# Reading a nanobody interface on a mosquito protein

A patch of strands and loops, mixing aromatic, polar and charged side chains, is the surface this nanobody covers on a farnesoic acid O-methyl transferase domain-containing protein from mosquitoes (Culicidae). All structures and binding effects here are computed, and only experiments could confirm them.

Target: MKVVLLVALVQFSAASRSYHGNNVNTFEATYGCLQYSTNHGYEYAHPYYSTAKFENLKVTPGNVTYMRMGVLARNDGHIRLSPVEYPYDKTEMNELVLSGWANTAIEIRRYTRTDHKTRINNRVFLHTRSDGLLSEFSPMMFTMSIDTHGNVRLVKDGDEYPFIEFKDPKISFKYIGFCNWDAPAIYFFDCPFEVDHRKCEGIAFT

Starting nanobody: QVQLQESGGGLVQAGGSLRLSCAASGSSISTYDVGWYRQAPGKQREFVAISISLTTYYAGSVKGRFTISRDNAKNTVYLQMNSLEPEDTAVYYCNVQRGPYDYWGQGTQVTVSA

Here is the predicted structure of the unmutated complex.
């Protein structure tokens, strides 16, 4: 991701070029993210990634944590929030189901996971309509924020207001996992908050 | 897609037995994990039993007294409840799971009198 050629002082000899119009490469928003791709299904033993290793996570002085992520799938974005890397010994955890039910609804859960296949005691905090939230042609990029009281907000890139807001006073995690259901999915995580899209527009320097 | 209907609840004296049934329609339960949950007044719904492939799991409070079973040919899940205690009084819900989705019945009341 680093400077290809460049230092601001020597590289501003010309304005960058951009395509004018509504046609934008939306995948520029994913630059600098880590990536996980899967077509293994919900019950596969998907990996969990330590948030302690994230380079772009932001924590405010008031202890609000921000992390930027993205989902590319026609349906069923699944984000698992786990206190441990291997939540297979009766581990309580949260899951965000983004546009399940064939891209029509969001559901926020807490349950106990007993192995990579099985969950019990599923509790639903929120179930709401989300018609067309995900697309297989464009990553849906968003920022999740969590405060010390368990208030959680998800805000799309460029939006002012959250598309999901909920409270779970017991929410606590150190690992993030991703899975899919009946469609392939690509997840972008540990994303920078400022994207250097200039690297994707040829030799233009910013 | 799958619809569930519980039956077999009722009033029973402590120490008695009761068998709950859960009839499924709209899809075969043979590809689902099947389970039972219960909710007492003023409490959160709690796990009772689940049948996953060839393995069964029980809540500690019911282990040895309750038995989950299924009959795939009849598309039906059962909960045999023995040695009932007043603390078993609750609405009992049938649940089936496949992948990320749960399906629930409307519940059947079980009341255990002292």
């Amino acid at each position: 991701m680093k400077v290809v050629l460049l230092v601001a002082l020597v590289q501003f000899s010309a304005a960058s070029r951009s395509y004018h119009g509504n046609n934008v490469n939306t995948f520029e928003a994913t630059y600098g993210c880590l990536q996980y791709s899967t077509n293994h299904g919900y019950e596969y033993a998907h990996p969990y990634y330590s948030t302690a290793k994230f380079e772009n996570l932001k924590v405010t002085p008031g202890n609000v944590t921000y992390m930027r992520m993205g989902v590319l799938a026609r349906n069923d974005g699944h984000i698992r929030l786990s206190p441990v890397e291997y939540p297979y010994d009766k581990t309580e955890m949260n899951e965000l189901v983004l546009s399940g039910w064939a891209n029509t609804a969001i559901e926020i859960r807490r349950y106990t996971r007993t192995d990579h296949k099985t969950r019990i005691n599923n509790r639903v905090f929120l179930h709401t309509r989300s018609d067309g939230l995900l697309s297989e042609f464009s990553p849906m990029m968003f920022t999740m924020s969590i405060d010390t009281h368990g208030n959680v907000r998800l805000v799309k890139d460029g939006d002012e207001y959250p598309f999901i807001e909920f409270k779970d006073p017991k929410i606590s995690f150190k690992y993030i996992g991703f899975c899919n259901w009946d469609a392939p999915a690509i997840y972008f995580f540990d994303c920078p908050f400022e994207v250097d899209h200039r690297k994707c527009e040829g030799i233009a320097f910013t | 897609q799958v619809q569930l209907q519980e039956s077999g609840g009722g009033l029973v004296q402590a120490g008695g037995s009761l068998r709950l049934s859960c009839a499924a329609s709209g899809s075969s339960i043979s590809t689902y994990d099947v389970g039972w949950y219960r909710q007492a007044p003023g409490k959160q719904r709690e796990f009772v039993a689940i049948s996953i492939s060839l393995t069964t799991y029980y809540a500690g409070s019911v282990k040895g007294r309750f038995t989950i079973s299924r009959d795939n040919a009849k598309n039906t899940v059962y909960l045999q409840m023995n040695s009932l205690e007043p603390e078993d009084t609750a609405v009992y819900y049938c649940n089936v799971q496949r992948g990320p989705y749960d399906y629930w019945g409307q519940g059947t009341q079980v009341t255990v009198s002292a």

Numbering runs sequentially along each chain rather than by an antibody scheme. Every mutation is in the binder, and each mutant is built on and compared with the running best, initially the starting nanobody.

## 1. Position 101

Problem: What happens when Tyr101 to Phe is made in CDR3?

Solution: It is predicted to weaken binding greatly, and no reliable pose emerges. Tyr101 hydrogen-bonds to target Asp76 and the backbone of target Trp101, while resting against target Trp101 and Trp181. Phenylalanine keeps the ring but lacks the hydroxyl, suggesting that this site needs polar bonding as well as aromatic contact.

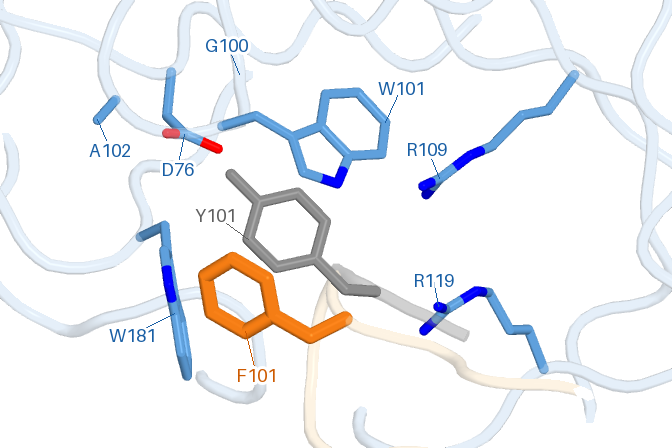
Tyr101 to Phe, overlaid on the earlier pose near target Asp76, Trp101 and Trp181, with the old side chain gray, the new orange and target residues blue. These views use one predicted model apiece and draw its polar contacts as dashes; the text follows the consensus of the predictions, so the two can differ.

## 2. Positions 53 and 101

Problem: How does Ser53 to Pro in CDR2 fare alongside Tyr101 to Phe?

Solution: The pair is predicted to be very harmful and cannot be placed with confidence. Ser53 has no consistent target contact at this stage. The missing hydroxyl could account for the result, so proline's own effect is unknown.

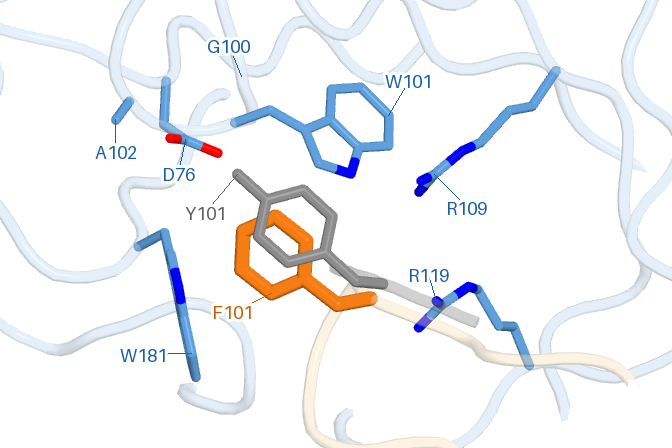
Tyr101 to Phe, superimposed on the earlier pose beside target Asp76, Trp101 and Trp181.

## 3. Positions 33 and 101

Problem: What follows from Asp33 to Val in CDR1 with Tyr101 to Phe?

Solution: This mutant is predicted to bind far worse, with an uncertain pose. Valine removes a negative charge close to target Glu43, but any relief from repulsion apparently cannot offset the change at 101.

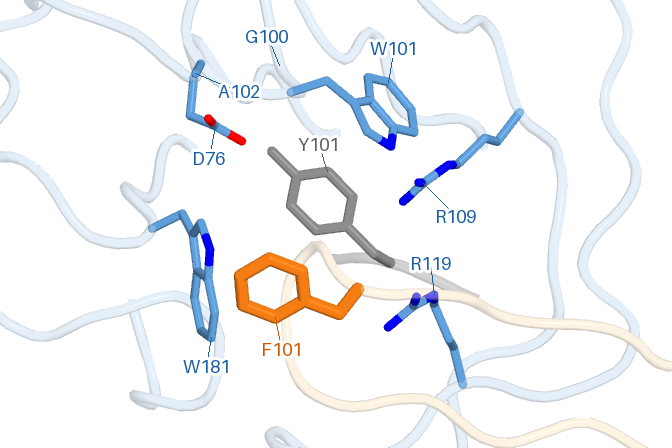
Tyr101 to Phe in the earlier pose, among target Asp76, Arg109, Arg119 and Trp181.

## 4. Position 32

Problem: What does Tyr32 to Leu do in CDR1?

Solution: It is predicted to be beneficial and becomes the running best. Neither side chain touches the target consistently. Elsewhere, binder Asp33 gains a hydrogen bond to target Thr118, binder Tyr57 meets target Lys90, and binder Gln97 settles against target Arg119. The effect is probably indirect, perhaps through how the loops sit.

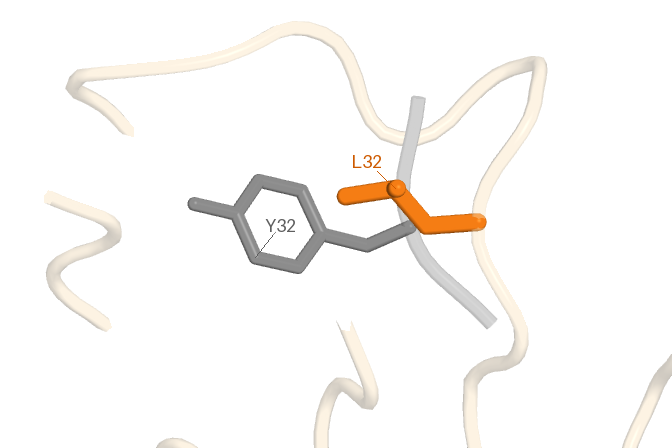
Tyr32 to Leu, with no target residue near enough to draw.

## 5. Positions 33 and 99

Problem: What comes of Asp33 to Lys with Gly99 to Asp in CDR3?

Solution: The predicted effect is strongly deleterious, leaving no trustworthy pose. Asp33 hydrogen-bonds to target Thr118, and the Gly99 backbone to target Arg119. Reversing the charge at 33 or adding a side chain at 99 could each disturb this arrangement.

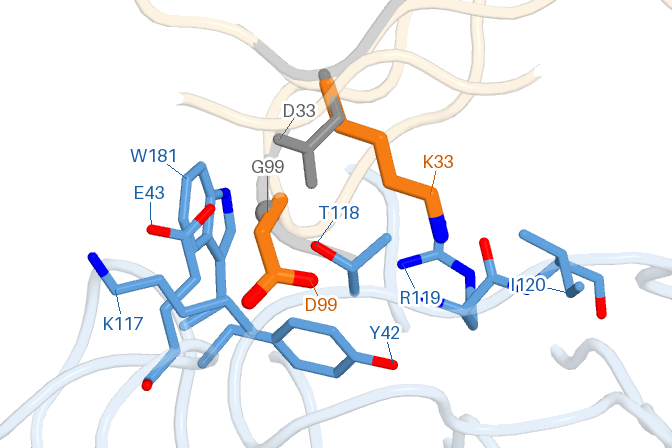
Asp33 to Lys and Gly99 to Asp, overlaid on the earlier pose near target Glu43, Thr118 and Arg119.

## 6. Positions 52 and 57

Problem: How do Ile52 to Val and Tyr57 to Gln, both in CDR2, affect the design?

Solution: Together they are predicted to strengthen binding, and both enter the running best. The smaller valine keeps isoleucine's contact with target Thr118. Tyrosine lies against target Lys90 and Thr114, whereas glutamine gives up Lys90 and adds a hydrogen bond to Thr114. That polar pairing may help, though neither mutation is tested alone.

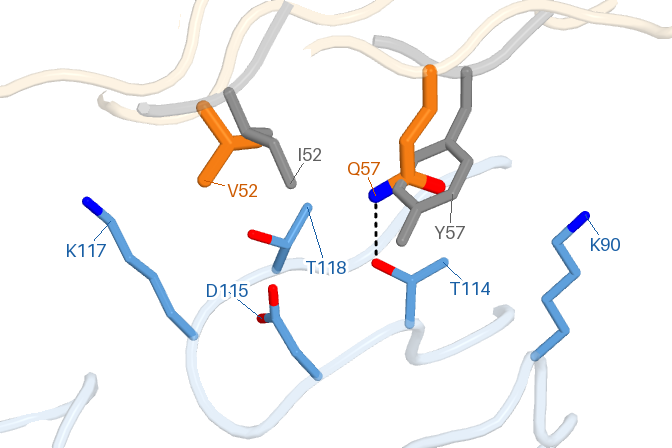
Ile52 to Val and Tyr57 to Gln beside target Lys90, Thr114 and Thr118.

## 7. Positions 33 and 52

Problem: What is the effect of Asp33 to Pro with Val52 to Ser?

Solution: The combination is predicted to be helpful and is carried forward as the running best. By this stage Asp33 has a salt bridge to target Lys117 besides its bond to Thr118; proline simply leans on Lys117. Serine replaces valine's nonpolar contact with a hydrogen bond to Thr118.

Binder Ile50 now also touches target Thr118, binder Ser53 bonds to target Lys117, and binder Leu54 reaches target Asp115. A closer CDR2 fit may outweigh the lost bonds, which include binder Phe47 to target Asn121 and binder Gln57 to target Thr114.

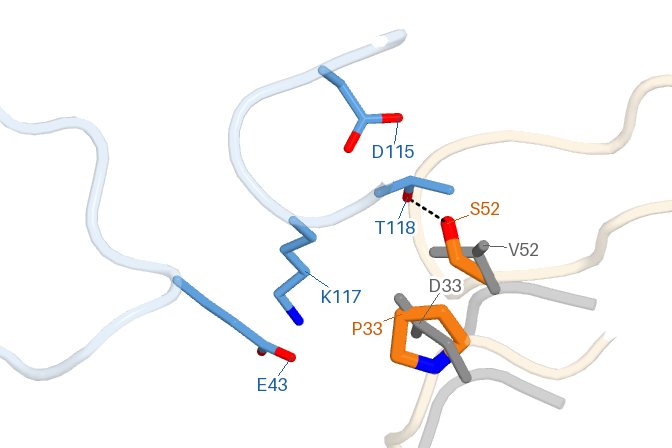
Asp33 to Pro and Val52 to Ser near target Asp115, Lys117 and Thr118.

## 8. Position 50

Problem: How does Ile50 to Glu in CDR2 compare?

Solution: It is predicted to bind worse. Isoleucine spans target Thr118 and Ile120, while glutamate touches only Ile120. Binder Ser52 and Thr55 also lose their hold on Thr118, although binder Pro33 gains contact there. A carboxylate probably suits this partly nonpolar spot poorly.

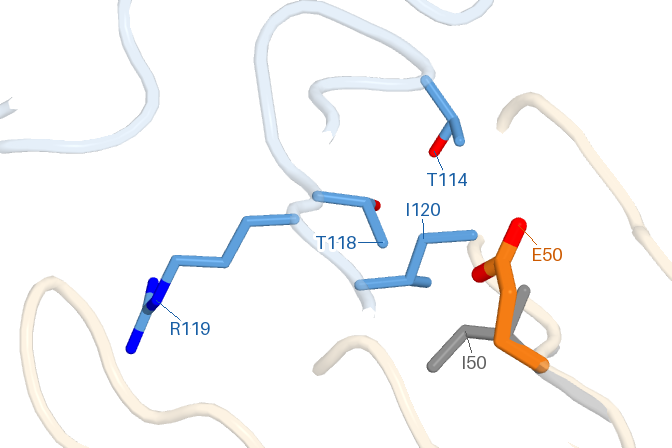
Ile50 to Glu next to target Thr118 and Ile120.

## 9. Positions 52 and 97

Problem: What results from Ser52 to Gln with Gln97 to Tyr in CDR3?

Solution: Predicted binding falls sharply, and the pose is unresolved. Ser52 bonds to target Thr118, and Gln97 to target Arg119, including its backbone. Both replacements are larger and may spoil this geometry, but their effects cannot be separated.

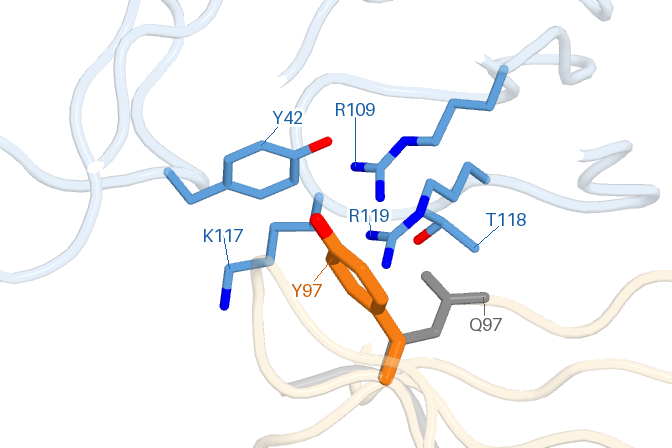
Gln97 to Tyr, laid over the earlier pose by target Thr118 and Arg119.

## 10. Positions 33 and 98

Problem: What happens with Pro33 to Tyr and, in CDR3, Arg98 to Thr?

Solution: They are predicted to be highly deleterious. Tyrosine extends proline's contact with target Lys117 to Glu43 and Thr118, and threonine keeps arginine's contact with target Trp181. Binder Phe47 and Gln57 regain their hydrogen bonds, but binder Ser52 and Ser53 lose theirs, and binder Leu54 leaves target His116. The bulky ring may displace CDR2, though position 98 could also contribute.

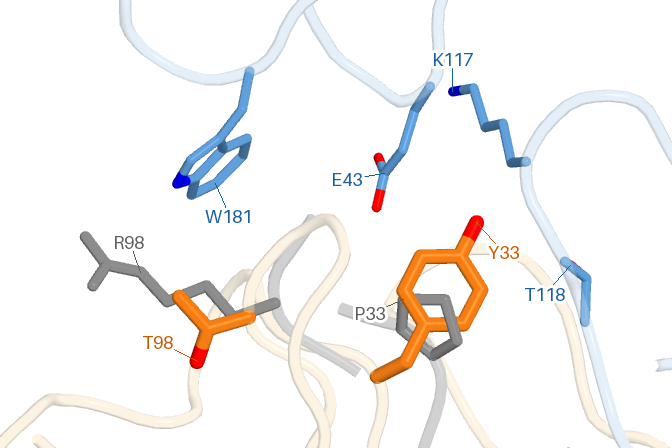
Pro33 to Tyr and Arg98 to Thr with target Glu43, Lys117, Thr118 and Trp181.

## 11. Position 54

Problem: What does Leu54 to Ile do in CDR2?

Solution: This swap is predicted to weaken binding severely, with no dependable pose. Leucine lies along target Asp115, His116 and Lys117. Isoleucine branches nearer the backbone and may fit differently, but the contacts do not explain so large an effect.

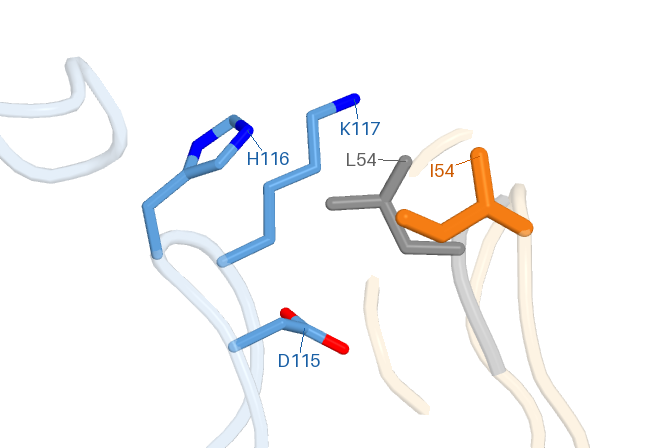
Leu54 to Ile, superimposed on the earlier pose by target Asp115, His116 and Lys117.

## 12. Positions 55 and 100

Problem: How does Thr55 to Asp in CDR2 fare with Pro100 to Thr in CDR3?

Solution: Much worse binding is predicted. Position 55 leaves target Thr118 and only grazes Thr114 and Asp115, a like charge. Threonine retains proline's contacts with target Tyr42, His78 and Trp181 and its backbone bonds to Arg109 and Arg119, adding another bond to Arg109.

However, binder Ser52 switches from target Thr118 to Asp115, and binder Tyr101 loses target Asp76 while gaining a backbone bond to Arg119. New bonds apparently fail to compensate for the displaced ones.

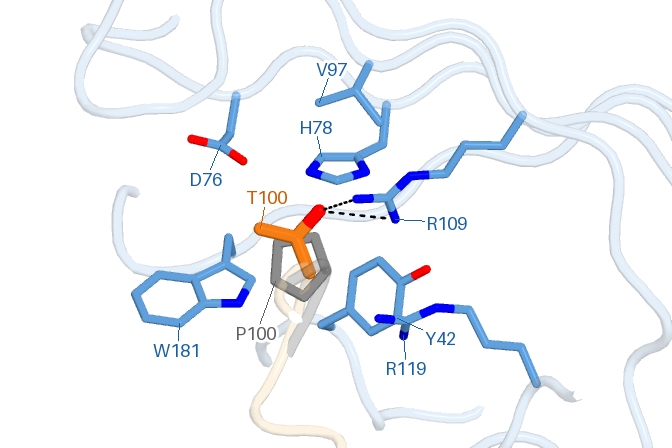
Pro100 to Thr among target Tyr42, His78, Arg109 and Trp181.

## 13. Positions 54 and 100

Problem: What follows from Leu54 to Arg with Pro100 to Leu?

Solution: The pair is predicted to be very harmful, and its placement is uncertain. Arginine would bring positive charge near target Lys117, while leucine lacks the rigid ring that nestles against target Tyr42, His78 and Trp181. Either could be responsible.

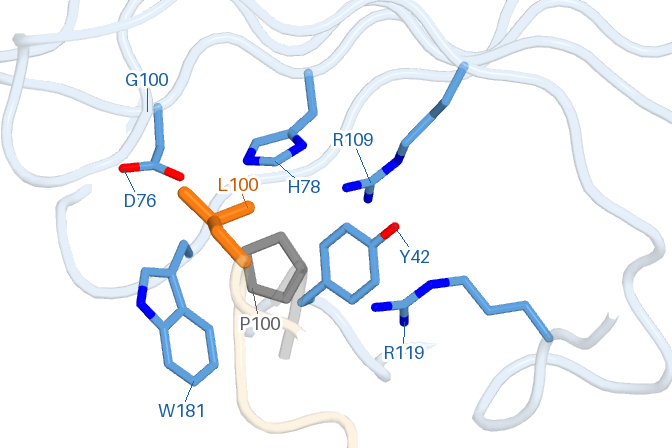
Pro100 to Leu, overlaid on the earlier pose near target Tyr42, His78 and Trp181.

## 14. Positions 33 and 99

Problem: What is the effect of Pro33 to Arg with Gly99 to Leu?

Solution: This mutant is predicted to bind far worse, without a credible pose. Arginine might repel target Lys117, which proline touches, and leucine might crowd the glycine's backbone bond to target Arg119. As in mutant 5, positive charge at 33 accompanies a side chain at 99, so the cause stays open.

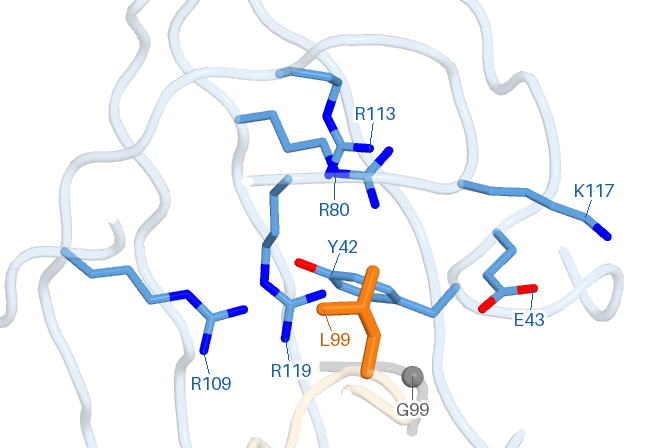
Gly99 to Leu in the earlier pose, near target Tyr42, Glu43 and Arg119.

## 15. Position 102

Problem: How does Asp102 to Leu in CDR3 affect the design?

Solution: It is predicted to be strongly deleterious, and no pose is well supported. Aspartate forms a salt bridge with target Arg119 and a hydrogen bond with target Asn122. Leucine's side chain can make neither, which likely explains the loss.

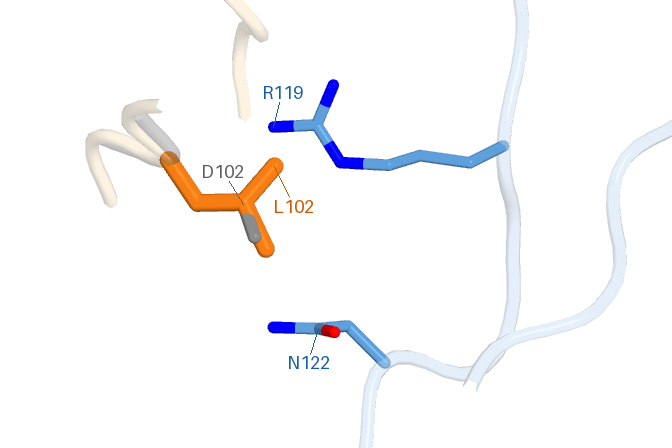
Asp102 to Leu, laid over the earlier pose beside target Arg119 and Asn122.

## What this target wants from a binder

The overall best is mutant 7, which has a confidently modelled interface and is predicted to bind far better than the start. It carries Tyr32 to Leu, Asp33 to Pro, Ile52 to Ser and Tyr57 to Gln.

Final nanobody: QVQLQESGGGLVQAGGSLRLSCAASGSSISTLPVGWYRQAPGKQREFVAISSSLTTQYAGSVKGRFTISRDNAKNTVYLQMNSLEPEDTAVYYCNVQRGPYDYWGQGTQVTVSA

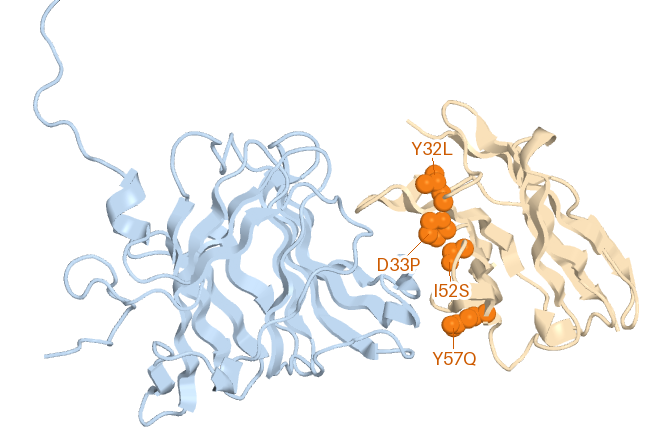
The final complex, with the target pale blue, the binder pale orange and side chains that differ from the start as orange spheres.

In CDR3, the predictions favor a hydroxyl-bearing ring at binder position 101 for target Asp76 and Trp101, and an acid at 102 for target Arg119. They also support keeping binder Gln97, Gly99 and Pro100, which bond to Arg119, although these are changed only in pairs.

Along target Thr114 to Ile120, they favor a binder with nonpolar Ile50, small polar Ser52 and specifically leucine at 54, accompanied by Leu32, compact Pro33, Ser53, Thr55 and Gln57. Binder framework residues Tyr37 and Phe47, never varied, meet target Asn121 and Ile120, respectively.

The predictions argue against removing the hydroxyl at 101 or the charge at 102, and against glutamate at 50 or isoleucine at 54. Less certainly, they discourage large or positive side chains at 33 and any side chain at 99.